# Nanobody design against a Burkholderiales RNA-binding protein

Target, an RNA-binding protein from Burkholderiales: MYPGRPRSARESIDEDVSTAVLFLPLKGFYFDEIRAGRKPEEFRLETDHWRKRLVGRHYDFVLMTRGYPRADDFRRQLLVPWRGYVPRTITHPHFGIDPVAVFAIDVGGQPQPDSLIAAIRFPSASAQCALACRR

Starting nanobody, numbered sequentially: QVQLVESGGGLVQAGGSLRLSCAASGFTDNIFAMNWFRRAPGKEREFVAAIRWYDGSTFYTDSVQGRFTISRDHAKNTVSLQMNSLRPEDTAVYYCAALEVEGVRLILYWGQGTRVTVSA

All structures and binding effects described here are computed predictions rather than measurements.

## Mutant 1

In the binder's CDR3, L106 touches target V21 and F23 and forms a backbone hydrogen bond with V21, while I107 rests on target A20. Are L to S at position 106 and I to Q at position 107 together positive, negative or null for affinity?

Result: Strongly negative, the prediction says, so the starting design remains the incumbent. No reliable pose emerges, but two polar replacements plausibly give up hydrophobic contact with this target strand.

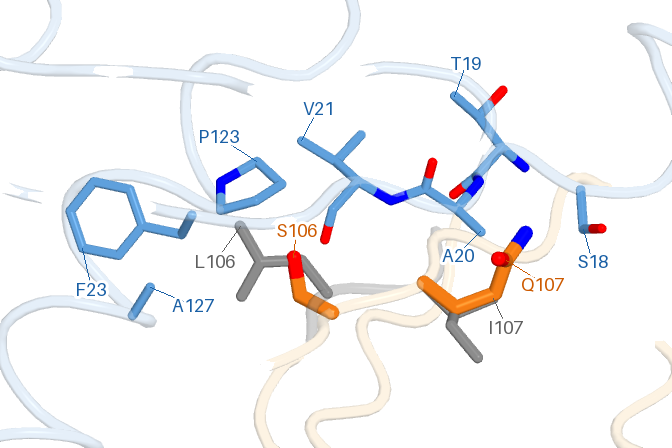
Changes at positions 106 and 107 near target A20, V21 and F23, with old side chains gray, new ones orange and target residues blue. Dashes in these pictures mark polar contacts in a single prediction; only those that persist from model to model count as bonds in the text.

## Mutant 2

Binder V104 lies against target L22, W50 and R53, its backbone bonded to that of F23, and binder I107 touches target A20. What happens to binding with V to D at position 104 and I to T at position 107?

Result: Predicted binding decreases, and the incumbent stays. Both changes reduce hydrophobic surface, but without a dependable structure or a single-change comparison, neither can be assigned the loss.

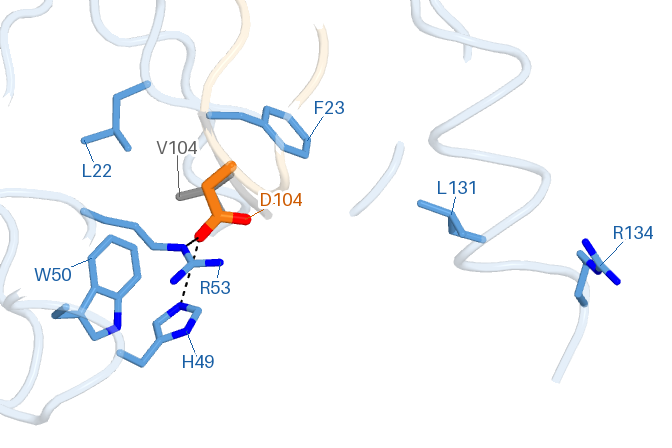
V to D at position 104, with target L22, F23, W50 and R53.

## Mutant 3

CDR3 residues L99 and L108 both contact target P123, and L108 pairs its backbone with target T19. Do L to Y at position 99 and L to Y at position 108 make this a weaker binder?

Result: Yes, it is predicted to be far weaker, and the incumbent holds. The mutant's placement is uncertain; tyrosine rings may be too bulky for the spaces these leucines fill.

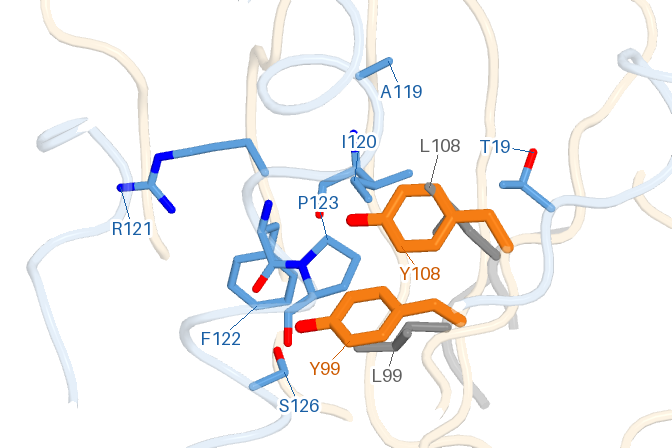
L to Y at positions 99 and 108, overlaid on the incumbent's pose near target T19, I120 and P123.

## Mutant 4

Binder G103 only grazes target R53, while binder L106 sits against target V21 and F23. How would you rate G to T at position 103 with L to M at position 106 for affinity: positive, negative or null?

Result: Negative, according to the prediction, so neither change is kept. The new contacts cannot be trusted. Threonine may restrict a bend in CDR3 that glycine allows, or flexible methionine may fit less snugly than leucine.

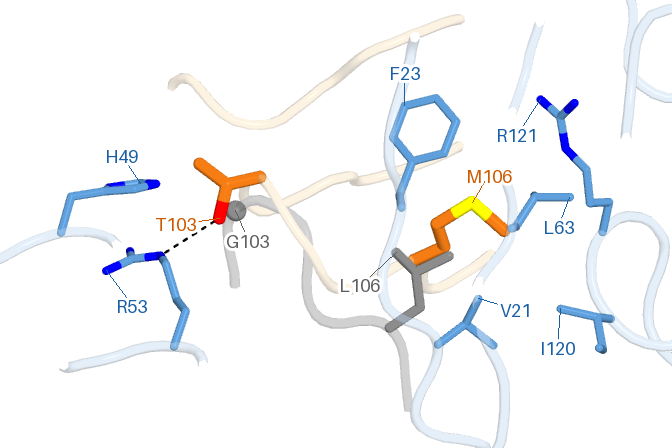
Changes at positions 103 and 106, with target V21, F23 and R53.

## Mutant 5

F32 in CDR1 touches target C129, while A50 in CDR2 has no lasting target contact. Suppose we introduce F to E at position 32 and A to V at position 50: what happens to binding?

Result: Predicted binding increases greatly, and this mutant becomes the incumbent. V50 now nestles against target F122 and P123, while E32 just brushes P123. The pose shifts, moving binder F47 from target F122 to A118. Valine's extra methyl groups plausibly fill a hydrophobic gap, although the two changes' contributions cannot be separated.

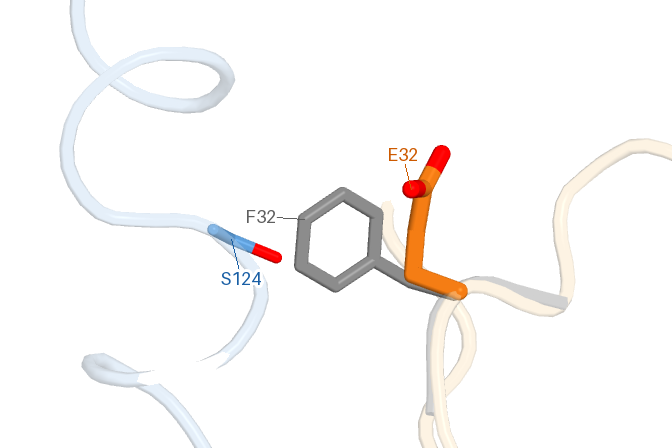
F to E at position 32 near target S124, with the earlier binder overlaid on the mutant's pose.

## Mutant 6

In the new incumbent, binder L99 still meets target P123, while L108 lies on target I120 and keeps its backbone bond to T19. Do L to F at position 99 and L to F at position 108 weaken binding?

Result: Yes, modelled binding is much weaker, and the incumbent stands. No convincing pose is found. Phenylalanine lacks the hydroxyl of mutant 3's tyrosines yet also loses, suggesting that ring size or shape is a problem at one or both sites.

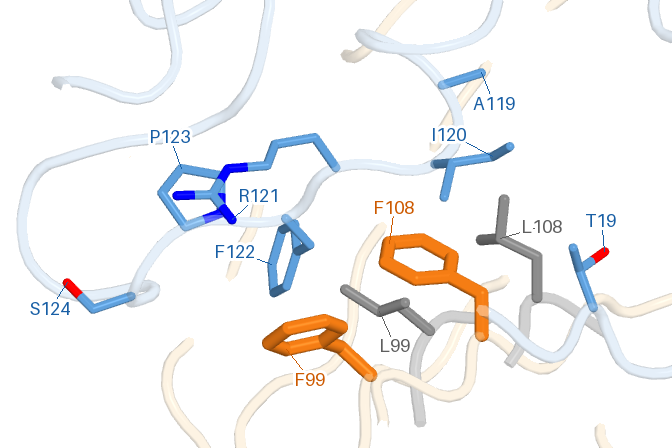
L to F at positions 99 and 108, with target T19, I120 and P123.

## Mutant 7

Binder V104 contacts target L22, W50, R53 and A132, and binder L108 contacts target I120. Both also bond to the target's backbone. Are V to E at position 104 and L to N at position 108 positive, negative or null for affinity?

Result: Strongly negative in the prediction, so both are dropped. The binding geometry is unresolved. Polar asparagine may be a poor partner for target I120, while glutamate's share is unknown.

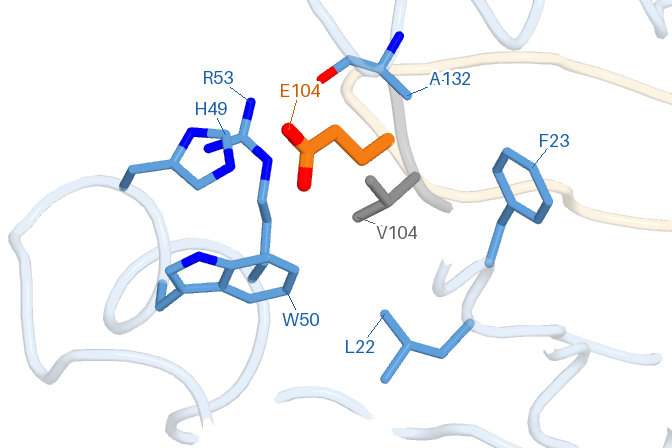
V to E at position 104, overlaid on the incumbent's pose near target L22, W50 and R53.

## Mutant 8

F59 in CDR2 leans on target F122, and binder L108 on target I120. What happens to binding if we introduce F to I at position 59 and L to Y at position 108?

Result: Computed binding decreases sharply, leaving the incumbent in place. I59 touches target P123 instead. Y108 keeps the leucine's contacts and adds a hydrogen bond to the backbone of target I120. As the pose shifts, binder F47 trades target A118 for F122, binder W110 gains target V17, and binder L99 loses target P123. The disturbed packing seems to outweigh the added bond.

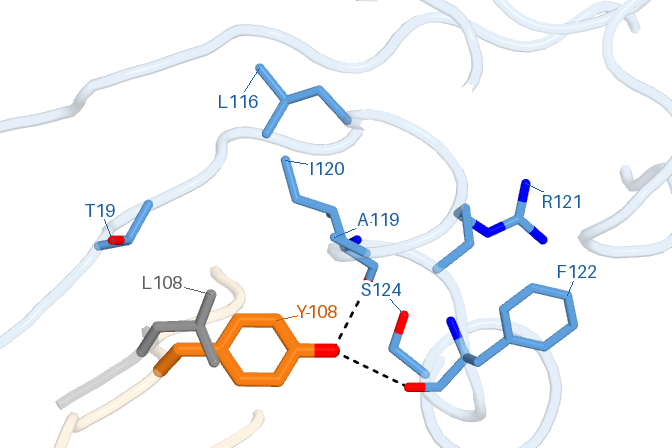
L to Y at position 108, with target T19, A119 and I120.

## Mutant 9

In CDR2, R52 lies along target F122 and P123 and hydrogen-bonds to the F122 backbone, while S57 scarcely reaches F122. Do R to Y at position 52 and S to V at position 57 make a weaker binder?

Result: Yes, a far weaker one is predicted, and the incumbent remains. There is no trustworthy pose, but tyrosine may be unable to reproduce arginine's flexible reach to the target backbone.

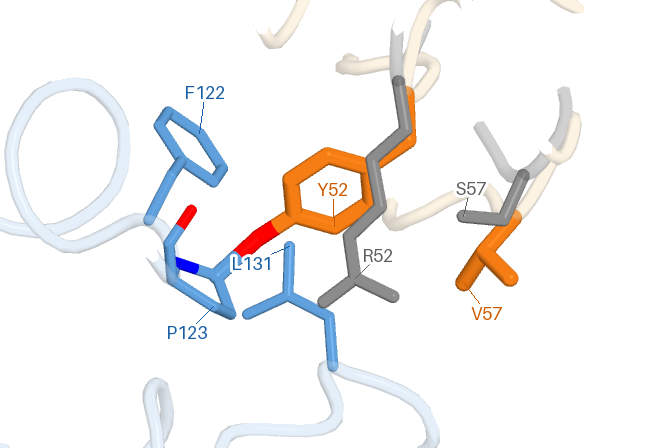
Changes at positions 52 and 57, with target F122 and P123.

## Mutant 10

A33 in CDR1 touches target P123, and binder F59 touches target F122. For affinity, is A to L at position 33 plus F to V at position 59 positive, negative or null?

Result: Heavily negative, as modelled, so the incumbent is unchanged. L33 reaches target F122 and P123, but V59 makes no stable contact. In the shifted pose, binder R39 forms a salt bridge with target D14 and binder W110 meets target V17, while binder L99 leaves target P123. These gains apparently cannot replace the lost packing.

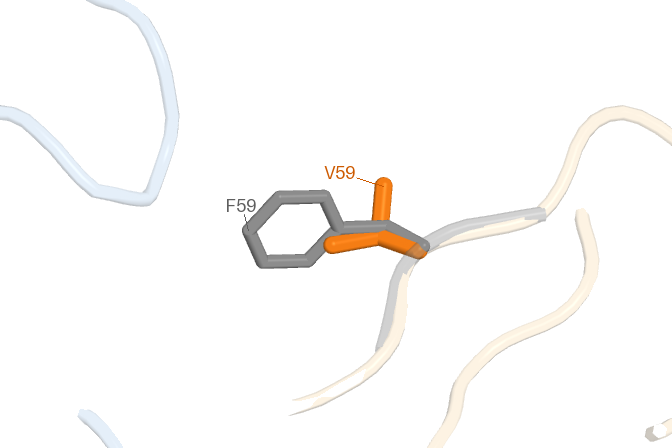
F to V at position 59, with the earlier binder overlaid on the mutant's pose.

## Mutant 11

Binder L99 rests on target P123. Binder L106 touches target F23 and I120 and pairs with the V21 backbone. Suppose we introduce L to K at position 99 and L to N at position 106: how does binding respond?

Result: Predicted binding falls steeply, and both leucines stay. The mutant cannot be placed with confidence. Burying a charge and an amide against nonpolar side chains is probably costly.

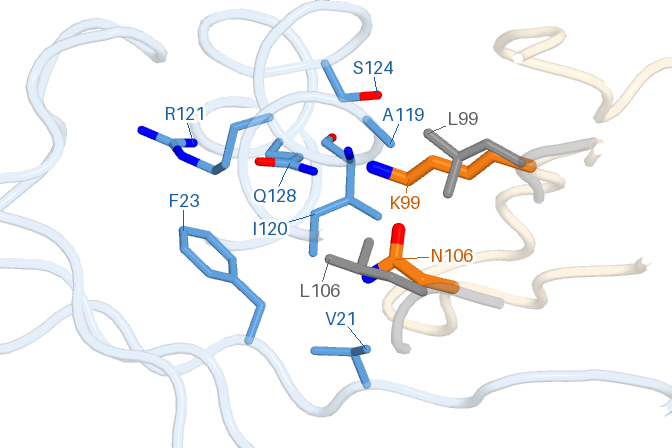
Changes at positions 99 and 106, overlaid on the incumbent's pose near target V21, F23 and I120.

## Mutant 12

Binder L99 contacts target P123. Binder R105 lies against target Y59 and hydrogen-bonds to the H58 backbone, close to the like charge of target R57. Do L to F at position 99 and R to E at position 105 weaken binding?

Result: Yes, much weaker binding is expected, and the incumbent holds. No clear pose results. Glutamate should remove the repulsion but may sacrifice arginine's contacts, and F99, also present in mutant 6, could itself explain the loss.

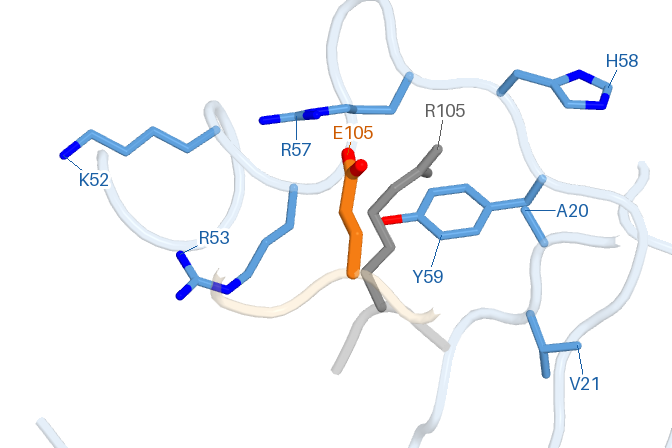
R to E at position 105, overlaid on the incumbent's pose near target R57, H58 and Y59.

## Mutant 13

In CDR3, L99 sits on target P123, while V101 skims target S124 and L131. Would you rate L to A at position 99 with V to S at position 101 as positive, negative or null?

Result: Strongly negative for predicted affinity, so neither is carried forward. Neither new residue holds a target contact, the pose moves, and binder V50 loses target F122. Alanine is probably too short to stand in for leucine.

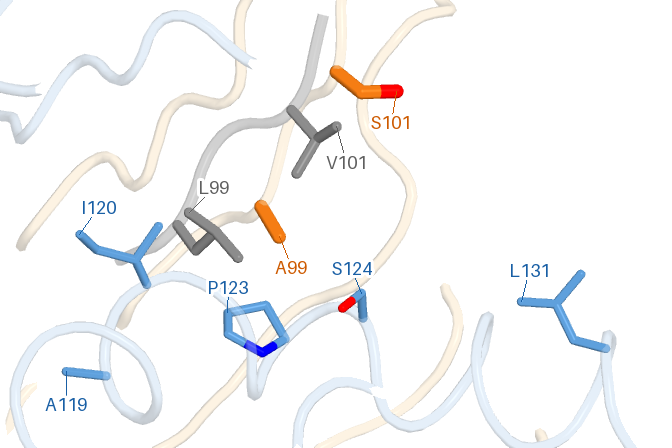
Changes at positions 99 and 101, with target P123, S124 and L131.

## Mutant 14

N35 in CDR1 meets target A119, and binder F59 meets target F122. What happens to binding after N to F at position 35 and F to Y at position 59?

Result: Modelled binding decreases greatly, and the incumbent stays. The structure is too uncertain to show why. A ring at position 35 might crowd target A119, or the added hydroxyl at 59 might fit poorly.

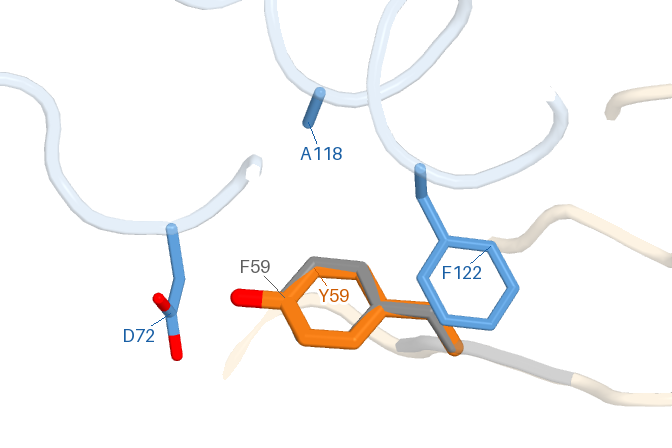
F to Y at position 59, overlaid on the incumbent's pose near target D72, A118 and F122.

## Mutant 15

Binder A33 touches target P123. Binder V104 contacts target L22, W50, R53 and A132 and bonds to the F23 backbone. Do A to G at position 33 and V to D at position 104 make a weaker binder?

Result: No, a stronger one is predicted, and it becomes the incumbent. D104 keeps the backbone bond, rests against target F23 and forms a salt bridge with target R53, while G33 only grazes target P123. The charge pairing plausibly helps. However, the same aspartate appears in the losing mutant 2, so the accompanying change or the surrounding design seems to matter.

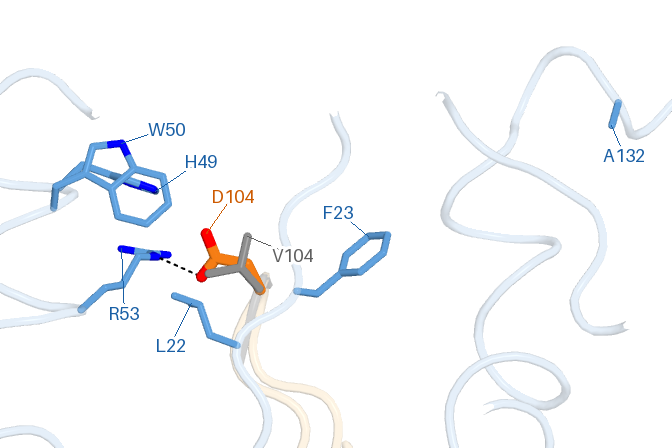
V to D at position 104, with target F23, W50 and R53.

## Mutant 16

Binder G33 lightly brushes target P123, and binder S57 now sits against target F122. Are G to A at position 33 and S to D at position 57 positive, negative or null for affinity?

Result: Strongly negative, by the prediction, so the incumbent stands. A33 hardly reaches target F122, and D57 contacts target A125. Binder D104 gains packing against target R53, while binder W110 loses target L116. Since earlier incumbents tolerate A33, a charge near hydrophobic F122 is the likelier cause, though it is not tested alone.

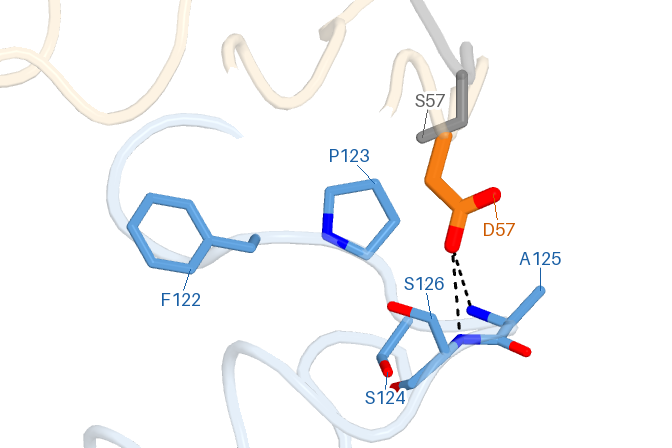
S to D at position 57, with target F122, P123 and A125.

## What this target wants from a binder

Mutant 15 is the best design overall, with far better predicted binding than the start. It carries F to E at position 32, A to G at position 33, A to V at position 50 and V to D at position 104.

Final sequence: QVQLVESGGGLVQAGGSLRLSCAASGFTDNIEGMNWFRRAPGKEREFVAVIRWYDGSTFYTDSVQGRFTISRDHAKNTVSLQMNSLRPEDTAVYYCAALEVEGDRLILYWGQGTRVTVSA

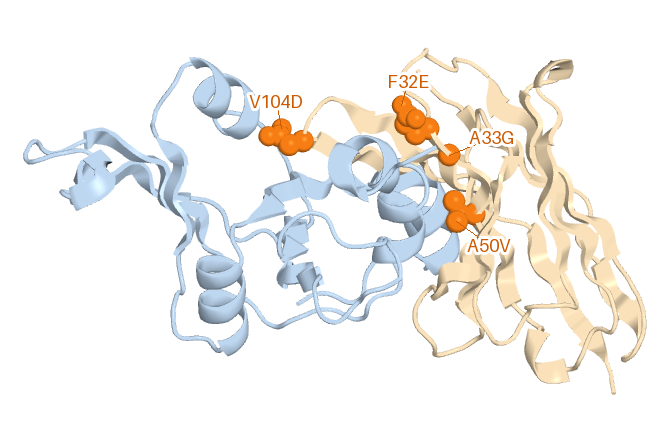
The final complex, with the target pale blue, the binder pale orange and side chains that differ from the start as orange spheres.

The predictions favor a binder that runs alongside the target's strand, with binder D104, L106, L108 and W110 bonding backbone to backbone with target F23, V21, T19 and V17, respectively. They favor leucine at binder positions 99, 106 and 108, all around target I120. Nearby, binder D104 offers an acid to target R53, and binder R105 reaches target H58 and Y59.

A second patch centers on target F122 and P123. Here the preferred binder has a small hydrophobic valine at 50, arginine at 52, uncharged serine at 57 and phenylalanine at 59. Binder N35, F37 and F47 cover the neighboring target helix around A119.

Because every mutant pairs two changes, single-position preferences remain inferences. With that caution, the predictions favor avoiding aromatic rings at binder positions 99 and 108, small or polar replacements for the three leucines, substitutes for R52 or F59, and a negative charge at 57.